The target was a DUF7344 domain-containing protein from Halomarina; the sequence used may represent a single domain of it.

Target sequence: MGTDEVLATNSREATIDETLRVLADHERRYVCYYLHREGSMDVDTLARWVAATKAGSHPSADDLTATGVALRHVHLPTLADTGIVEYDREEGVARLAEDAPFVRELLAVTGVELE

The site was mostly helical. One stretch, I16 to R29, mixed nonpolar side chains with the charged D17, R21 and R29. Another, F102 to E115, offered hydrophobic residues bordered by glutamates.

The starting design was a 65-residue minibinder: MTEEEEEEYKKFKEKVIKILLKVLKEAEENGEGGTIIKRILEILIDLSEDPDAREFFRKKLKKFQ

Computed backbone of the complex, before any changes:
Amino acid sequence: MGTDEVLATNSREATIDETLRVLADHERRYVCYYLHREGSMDVDTLARWVAATKAGSHPSADDLTATGVALRHVHLPTLADTGIVEYDREEGVARLAEDAPFVRELLAVTGVELE
Amino acid sequence: MTEEEEEEYKKFKEKVIKILLKVLKEAEENGEGGTIIKRILEILIDLSEDPDAREFFRKKLKKFQ
């Protein structure tokens, strides 16, 4: 096998550096972890799980509300704009994008939530 | 952006690099296929800021042609 194949970064996707900057936020990492594990999730459930993970316990109502607002208005739009997540705002559902190869590779290779 | 955000990014990047190096070492020891090793090396090249480290990974990558 003598083919010198150069694996170029996909021209559409954010660079690996841009992806890591987006995923440096703990809430966005929790989102990706849960979507990877569960597949598609409704955003209300995702917000509860993220808030519980941040709290290490049952989140307060204020924490849950703040997390839900952040997910809908900041994190999911950011993840969608970078091609990591597909976010259906009208249906309130999110999933990892099928064409997010670096994020899927990272989760597969590390096998874990990246705390 | 903020200093806090940059620090979180640096910590996260370091953690990712450490995990990738561990997986690379295990894959090489287990004789795993070159596809996984090749991809890990490509990611390490992209993430490494040290020119000597980047060159080391490039040389290893060429081994998989």

Its first helix rested Y9, F12 and K13 on target L20 and reached target T110 with I19, while its second helix met target I16, F102 and E105. Every structure and binding outcome here was computed, and nothing was measured. Each trial applied replacements to the best design so far, called the reference.

## Trial 1

As a result of E8→R and D46→L, predicted affinity increased. In the first helix, R8 settled against target A24, which the glutamate had only grazed. In the second, L46 kept the contact with target I16 and added R12. Leucine plausibly suited that nonpolar neighbor better than aspartate, though the two replacements were not separated. A few contacts shifted elsewhere, and both replacements entered the reference.

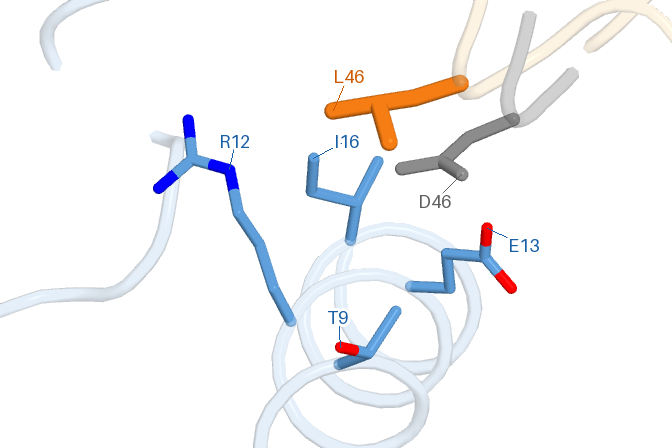
D46→L beside target R12 and I16, with the old side chain gray, the new one orange and target residues blue. Here and below, any dashes link polar atoms that lie close in one sampled model; only those that persist from model to model count as bonds in the text.

## Trial 2

With K13→D and I19→V, the binder was predicted to grip the target far worse. In the reference, K13 lay on target L20, and I19 on target T110 and E113. Both new side chains were shorter, and aspartate may have brought an unwelcome charge near target D17. The variant could not be placed reliably, so these explanations remained guesses. The reference stayed.

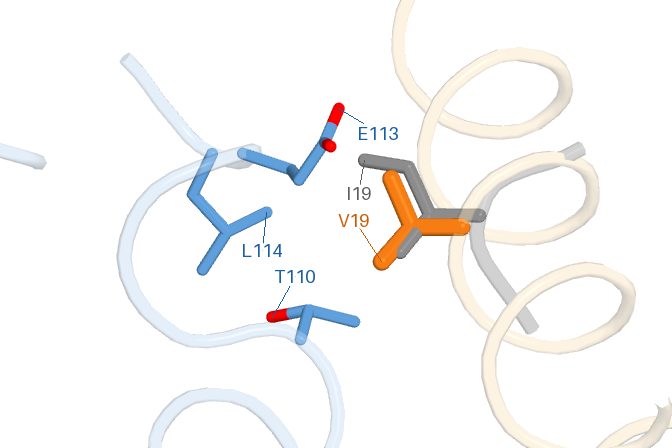
I19→V near target T110, E113 and L114, with the variant laid onto the earlier pose.

## Trial 3

For R8→Y and R39→D, computed binding was much lower. R8 had touched target A24, and R39, in the second helix, had formed a salt bridge with target E105. No dependable pose emerged. Aspartate facing a glutamate could have turned attraction into repulsion, although the tyrosine may also have contributed. Neither was kept.

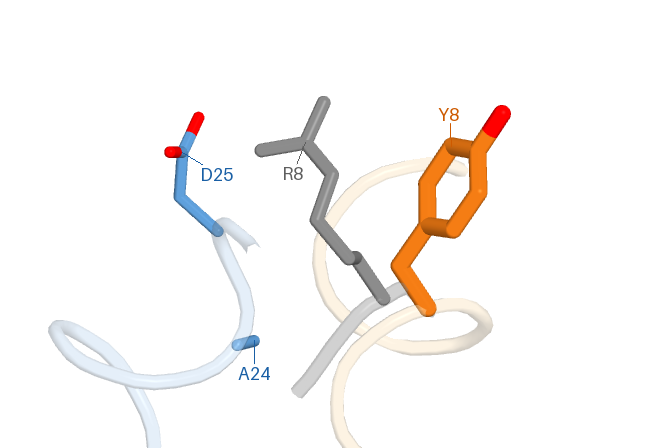
R8→Y near target A24 and D25.

## Trial 4

The modeled complex suggested that F12→M and I19→W greatly loosened binding. F12 had nestled among target L20, L23, A24, R29 and L114, bridging both stretches of the site. Flexible methionine may have filled that space less well than a ring, and tryptophan may have been too bulky beside target T110. The variant's placement was too uncertain to tell, and it was dropped.

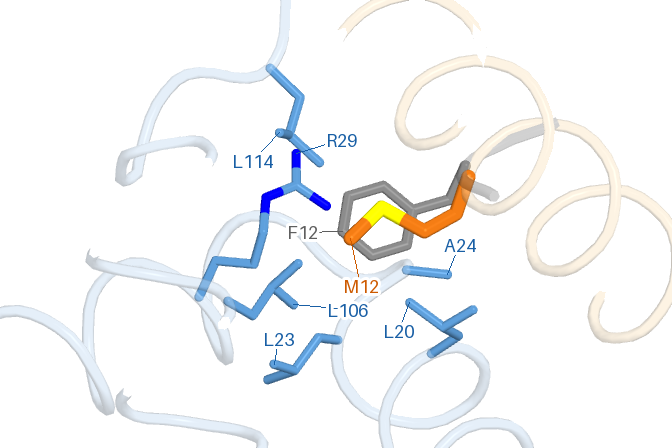
F12→M among target L20, L23, A24, R29, L106 and L114.

## Trial 5

The predicted affinity of the K13→M, R39→P variant was seemingly far below that of the reference. No trustworthy complex was obtained. Methionine could in principle cover target L20 as lysine had, but proline could not reproduce the salt bridge to target E105 and tends to disrupt helices. That made R39→P the likelier cause, without proving it. The reference was unchanged.

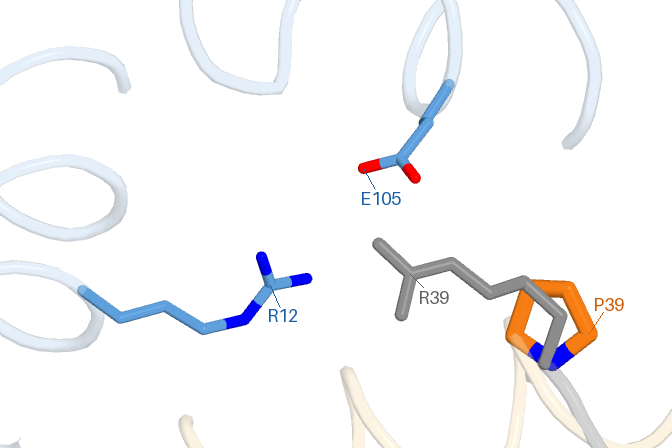
R39→P near target R12 and E105, with the variant laid onto the earlier pose.

## Trial 6

As a result of E6→K and L20→I, predicted affinity fell sharply. Binder E6 had paired with target R21, and binder L20 had leaned on target V109. Lysine may have repelled the arginine, or beta-branched isoleucine may have fitted poorly in the first helix. Without a credible pose the cause stayed open, and the pair was discarded.

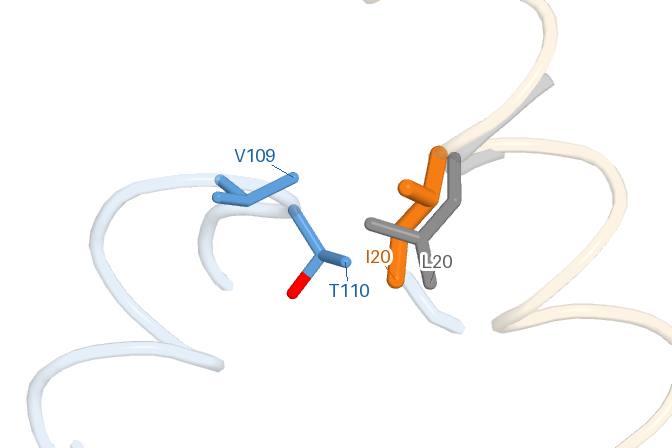
Binder L20→I near target V109 and T110.

## Trial 7

With E6→A and I19→T, the modeled grip on the target was worse. Alanine gave up the salt bridge to target R21. T19 still touched target T110 but no longer E113, so a smaller, more polar residue may have covered this patch less well. Binder R39 gained packing on target E105, but the reference remained ahead.

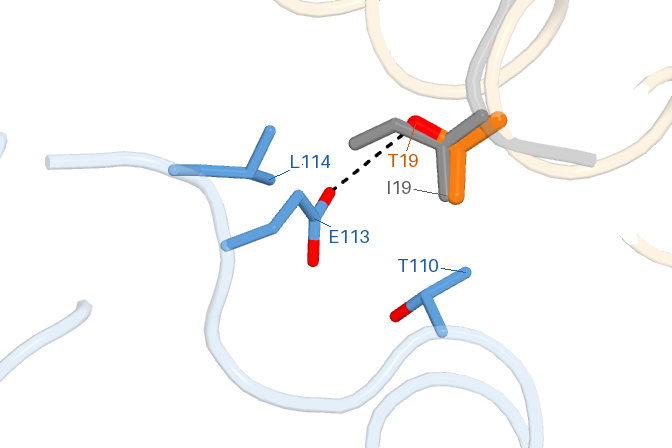
I19→T near target T110, E113 and L114.

## Trial 8

For E6→W and R39→Q, predicted binding was lower. W6 only brushed target R21, and Q39 made no lasting target contact, so both salt bridges disappeared with little in return. Neutral glutamine presumably could not hold target E105 as arginine had, though its share of the loss was unknown. Neither replacement was carried forward.

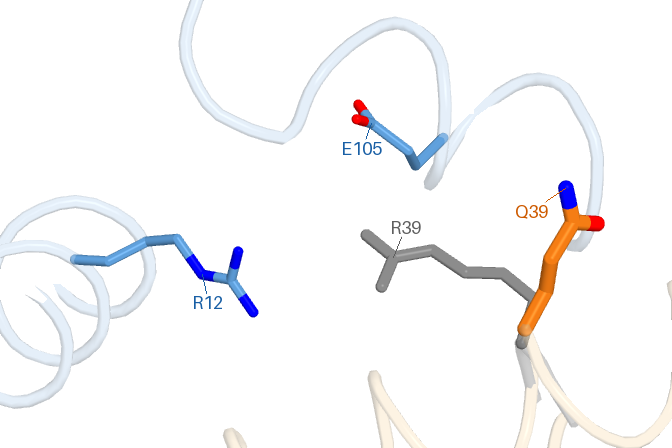
R39→Q near target R12 and E105.

## Trial 9

The modeled complex suggested that V23→K and I43→L tightened binding considerably. V23, in the first helix, had hardly reached target V109; K23 lay across V109 and T110 and formed a salt bridge with E113. Lysine's carbon chain and charged tip appeared well matched to a nonpolar patch with an acidic rim.

In the second helix, L43 extended the isoleucine's contact with target F102 to E105 and V109. Elsewhere, binder K15 gained a hydrogen bond to the backbone of target L114, despite nearing the like-charged R29, while binder V16 and L20 lost some packing. The credit belonged to the pair, and both joined the reference.

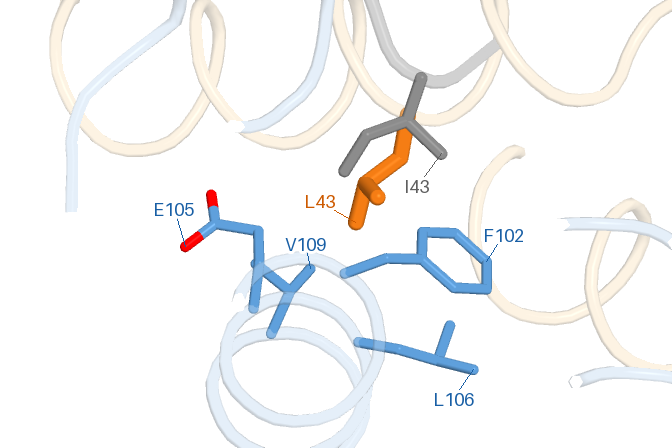
I43→L against target F102, E105, L106 and V109.

## Trial 10

The Y9→E, V16→L variant seemingly had much lower predicted affinity than the reference. Y9 had hydrogen-bonded to target D17 while packing on D17, L20 and R21. E9 lost the D17 contacts and paired with R21, which binder E6 then no longer did, so one salt bridge merely replaced another. Binder L16 packed more firmly on target L106 and L114 than valine had. Losing the tyrosine probably outweighed that gain, and the variant was set aside.

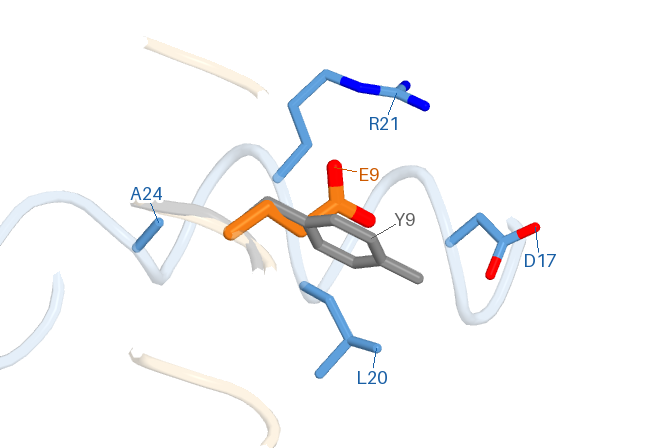
Y9→E near target D17, L20, R21 and A24.

## Trial 11

As a result of E42→R and L47→T, both in the second helix, computed affinity increased. E42 had sat close to the like-charged target E105, whereas R42 formed a salt bridge with target D4. T47 retained the leucine's contact with target F102. Binder K13 also gained a salt bridge to target D17, and I19 and L43 reached target L114 and L106, respectively. Trading repulsion for attraction was the likeliest explanation, though it was not tested alone. Both replacements were adopted.

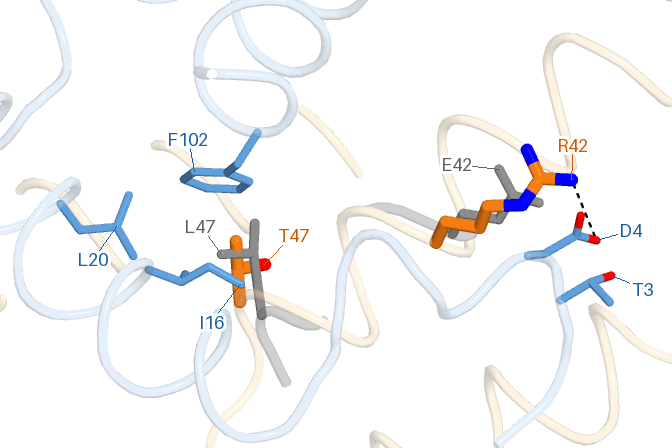
L47→T and E42→R with target T3, D4, I16, L20 and F102.

## Trial 12

With E7→A and R39→L, the binder was expected to grip the target worse. Position 7 had no stable target contact in either form. L39 preserved packing on target E105 and V109 but lost the salt bridge, suggesting that arginine's charge mattered as well as its length. Binder K15 also lost its hydrogen bonds to the target backbone, while binder L20 and I40 picked up target V109. The reference stood.

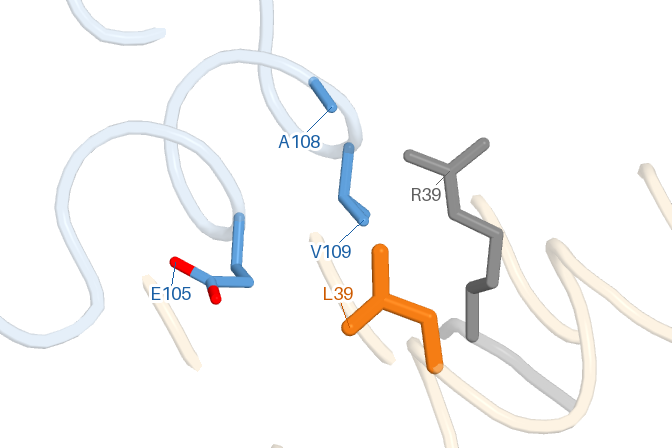
R39→L near target E105, A108 and V109.

## Trial 13

For F12→Q and L43→E, modeled binding was far lower. The binder adopted a different pose. Q12 only skimmed target L20 and T110. E43 kept target F102 but left E105, L106 and V109, instead packing on I16 and hydrogen-bonding to its backbone. Making two hydrophobic anchors polar probably undid the original fit, and neither was retained.

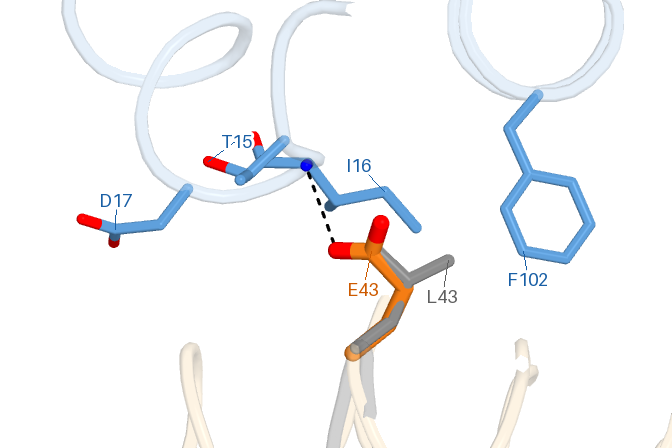
L43→E near target T15, I16, D17 and F102, with the old binder laid onto the new pose.

## Trial 14

The modeled complex suggested that E6→M and I19→Q loosened binding. M6 had no persistent target contact. Q19 hydrogen-bonded to target E113 and still touched L114, but lost isoleucine's packing on T110 and E113. Binder K22 also lost its salt bridge to target E113, and R39 its contact with V109. A hydrogen bond seemed a poor exchange for nonpolar coverage at position 19. The reference was kept.

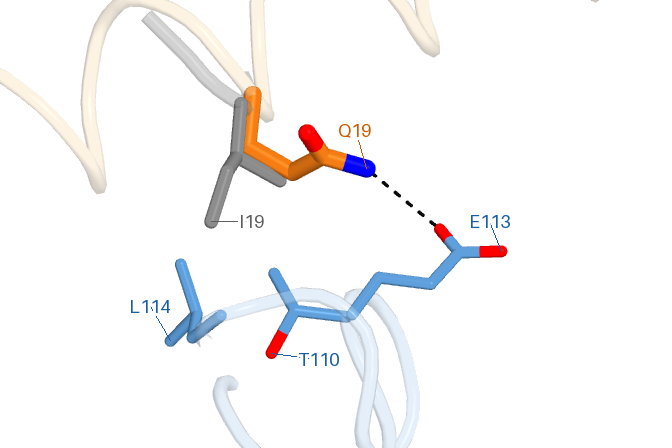
I19→Q near target T110, E113 and L114.

## Trial 15

The L21→R, K22→R variant seemingly had about the same predicted affinity as the reference. Binder position 21 did not engage the target either way, and R22 preserved the salt bridge to target E113. Binder I19 slipped off target L114 with little apparent cost. The replacements were not taken up.

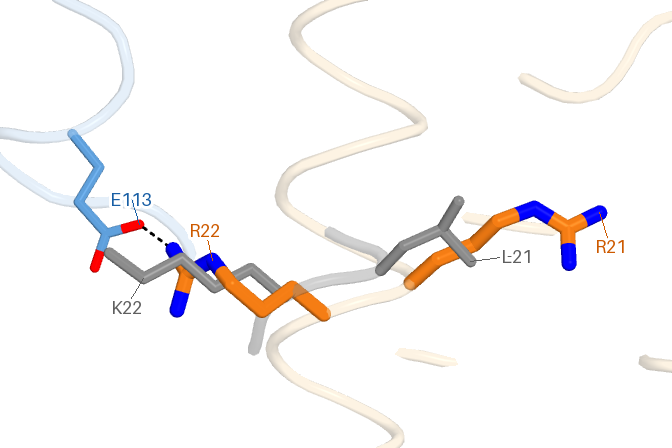
Binder K22→R and L21→R with target E113.

## Trial 16

After E6→N and K11→E, predicted affinity held roughly steady. Position 11 stayed clear of the target, and N6 only grazed target R21. The salt bridge from E6 thus appeared dispensable, which pointed toward the accompanying replacements as the causes in trials 7, 8 and 14. The reference remained.

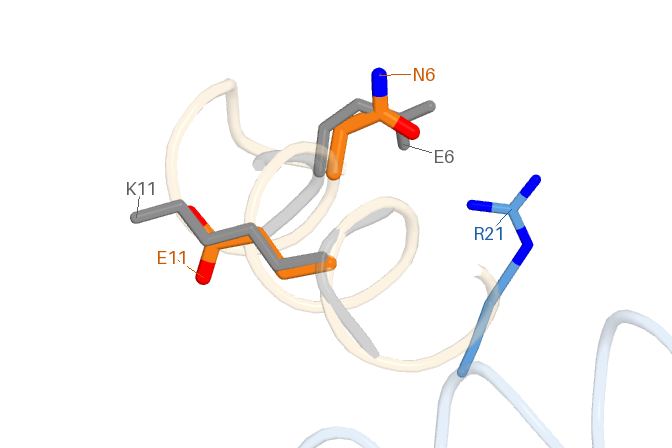
E6→N and K11→E with target R21.

## Trial 17

With K22→D and Q65→H, the modeled grip was about the same. The terminal residue 65 made no regular target contact before or after. D22 abandoned the salt bridge to target E113, perhaps cheaply because binder K23 offered that glutamate another partner. Neither replacement was kept.

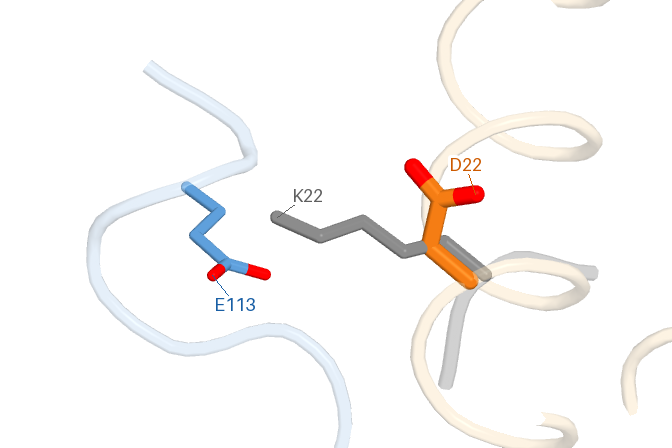
K22→D near target E113.

## The best design

The design from trial 11 was best overall, carrying E8→R, V23→K, E42→R, I43→L, D46→L and L47→T. Its predicted binding was far stronger than that of the start, and its interface was modeled with confidence.

Final sequence: MTEEEEERYKKFKEKVIKILLKKLKEAEENGEGGTIIKRILRLLILTSEDPDAREFFRKKLKKFQ

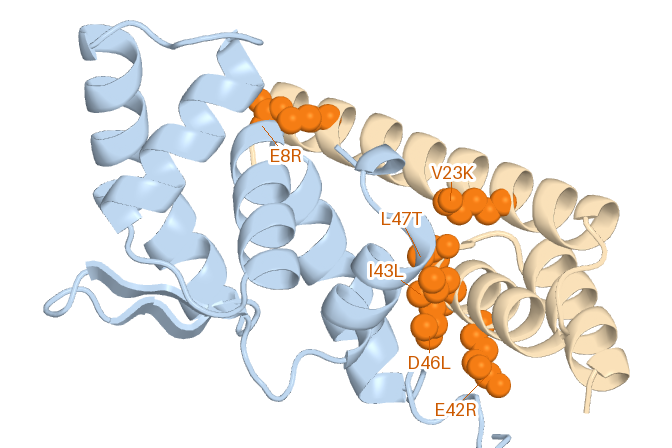
The final complex, with the target pale blue, the binder pale orange and side chains that differ from the start as orange spheres.

## What the target wanted

Because replacements came in pairs, single-position preferences were inferences. The predictions favored a hydrophobic center: binder F12 among target L20, L23, A24 and L114, I19 over T110 and L114, and L43 on F102, L106 and V109. Binder Y9 added a ring on target L20 and R21 and a hydrogen bond to D17.

Around that center, they favored long, positive side chains facing target acids: K13 at D17, K23 at E113, R39 at E105 and R42 at D4. The salt bridges from binder positions 6 and 22 looked optional, and positions 11, 21 and 65 tolerated the changes tried.

The predictions argued against polar residues at binder positions 12 and 43, departures from isoleucine at 19, losing the positive charge at 39, and acidic side chains at 9, 13 or 42, where the target already presented negative charge.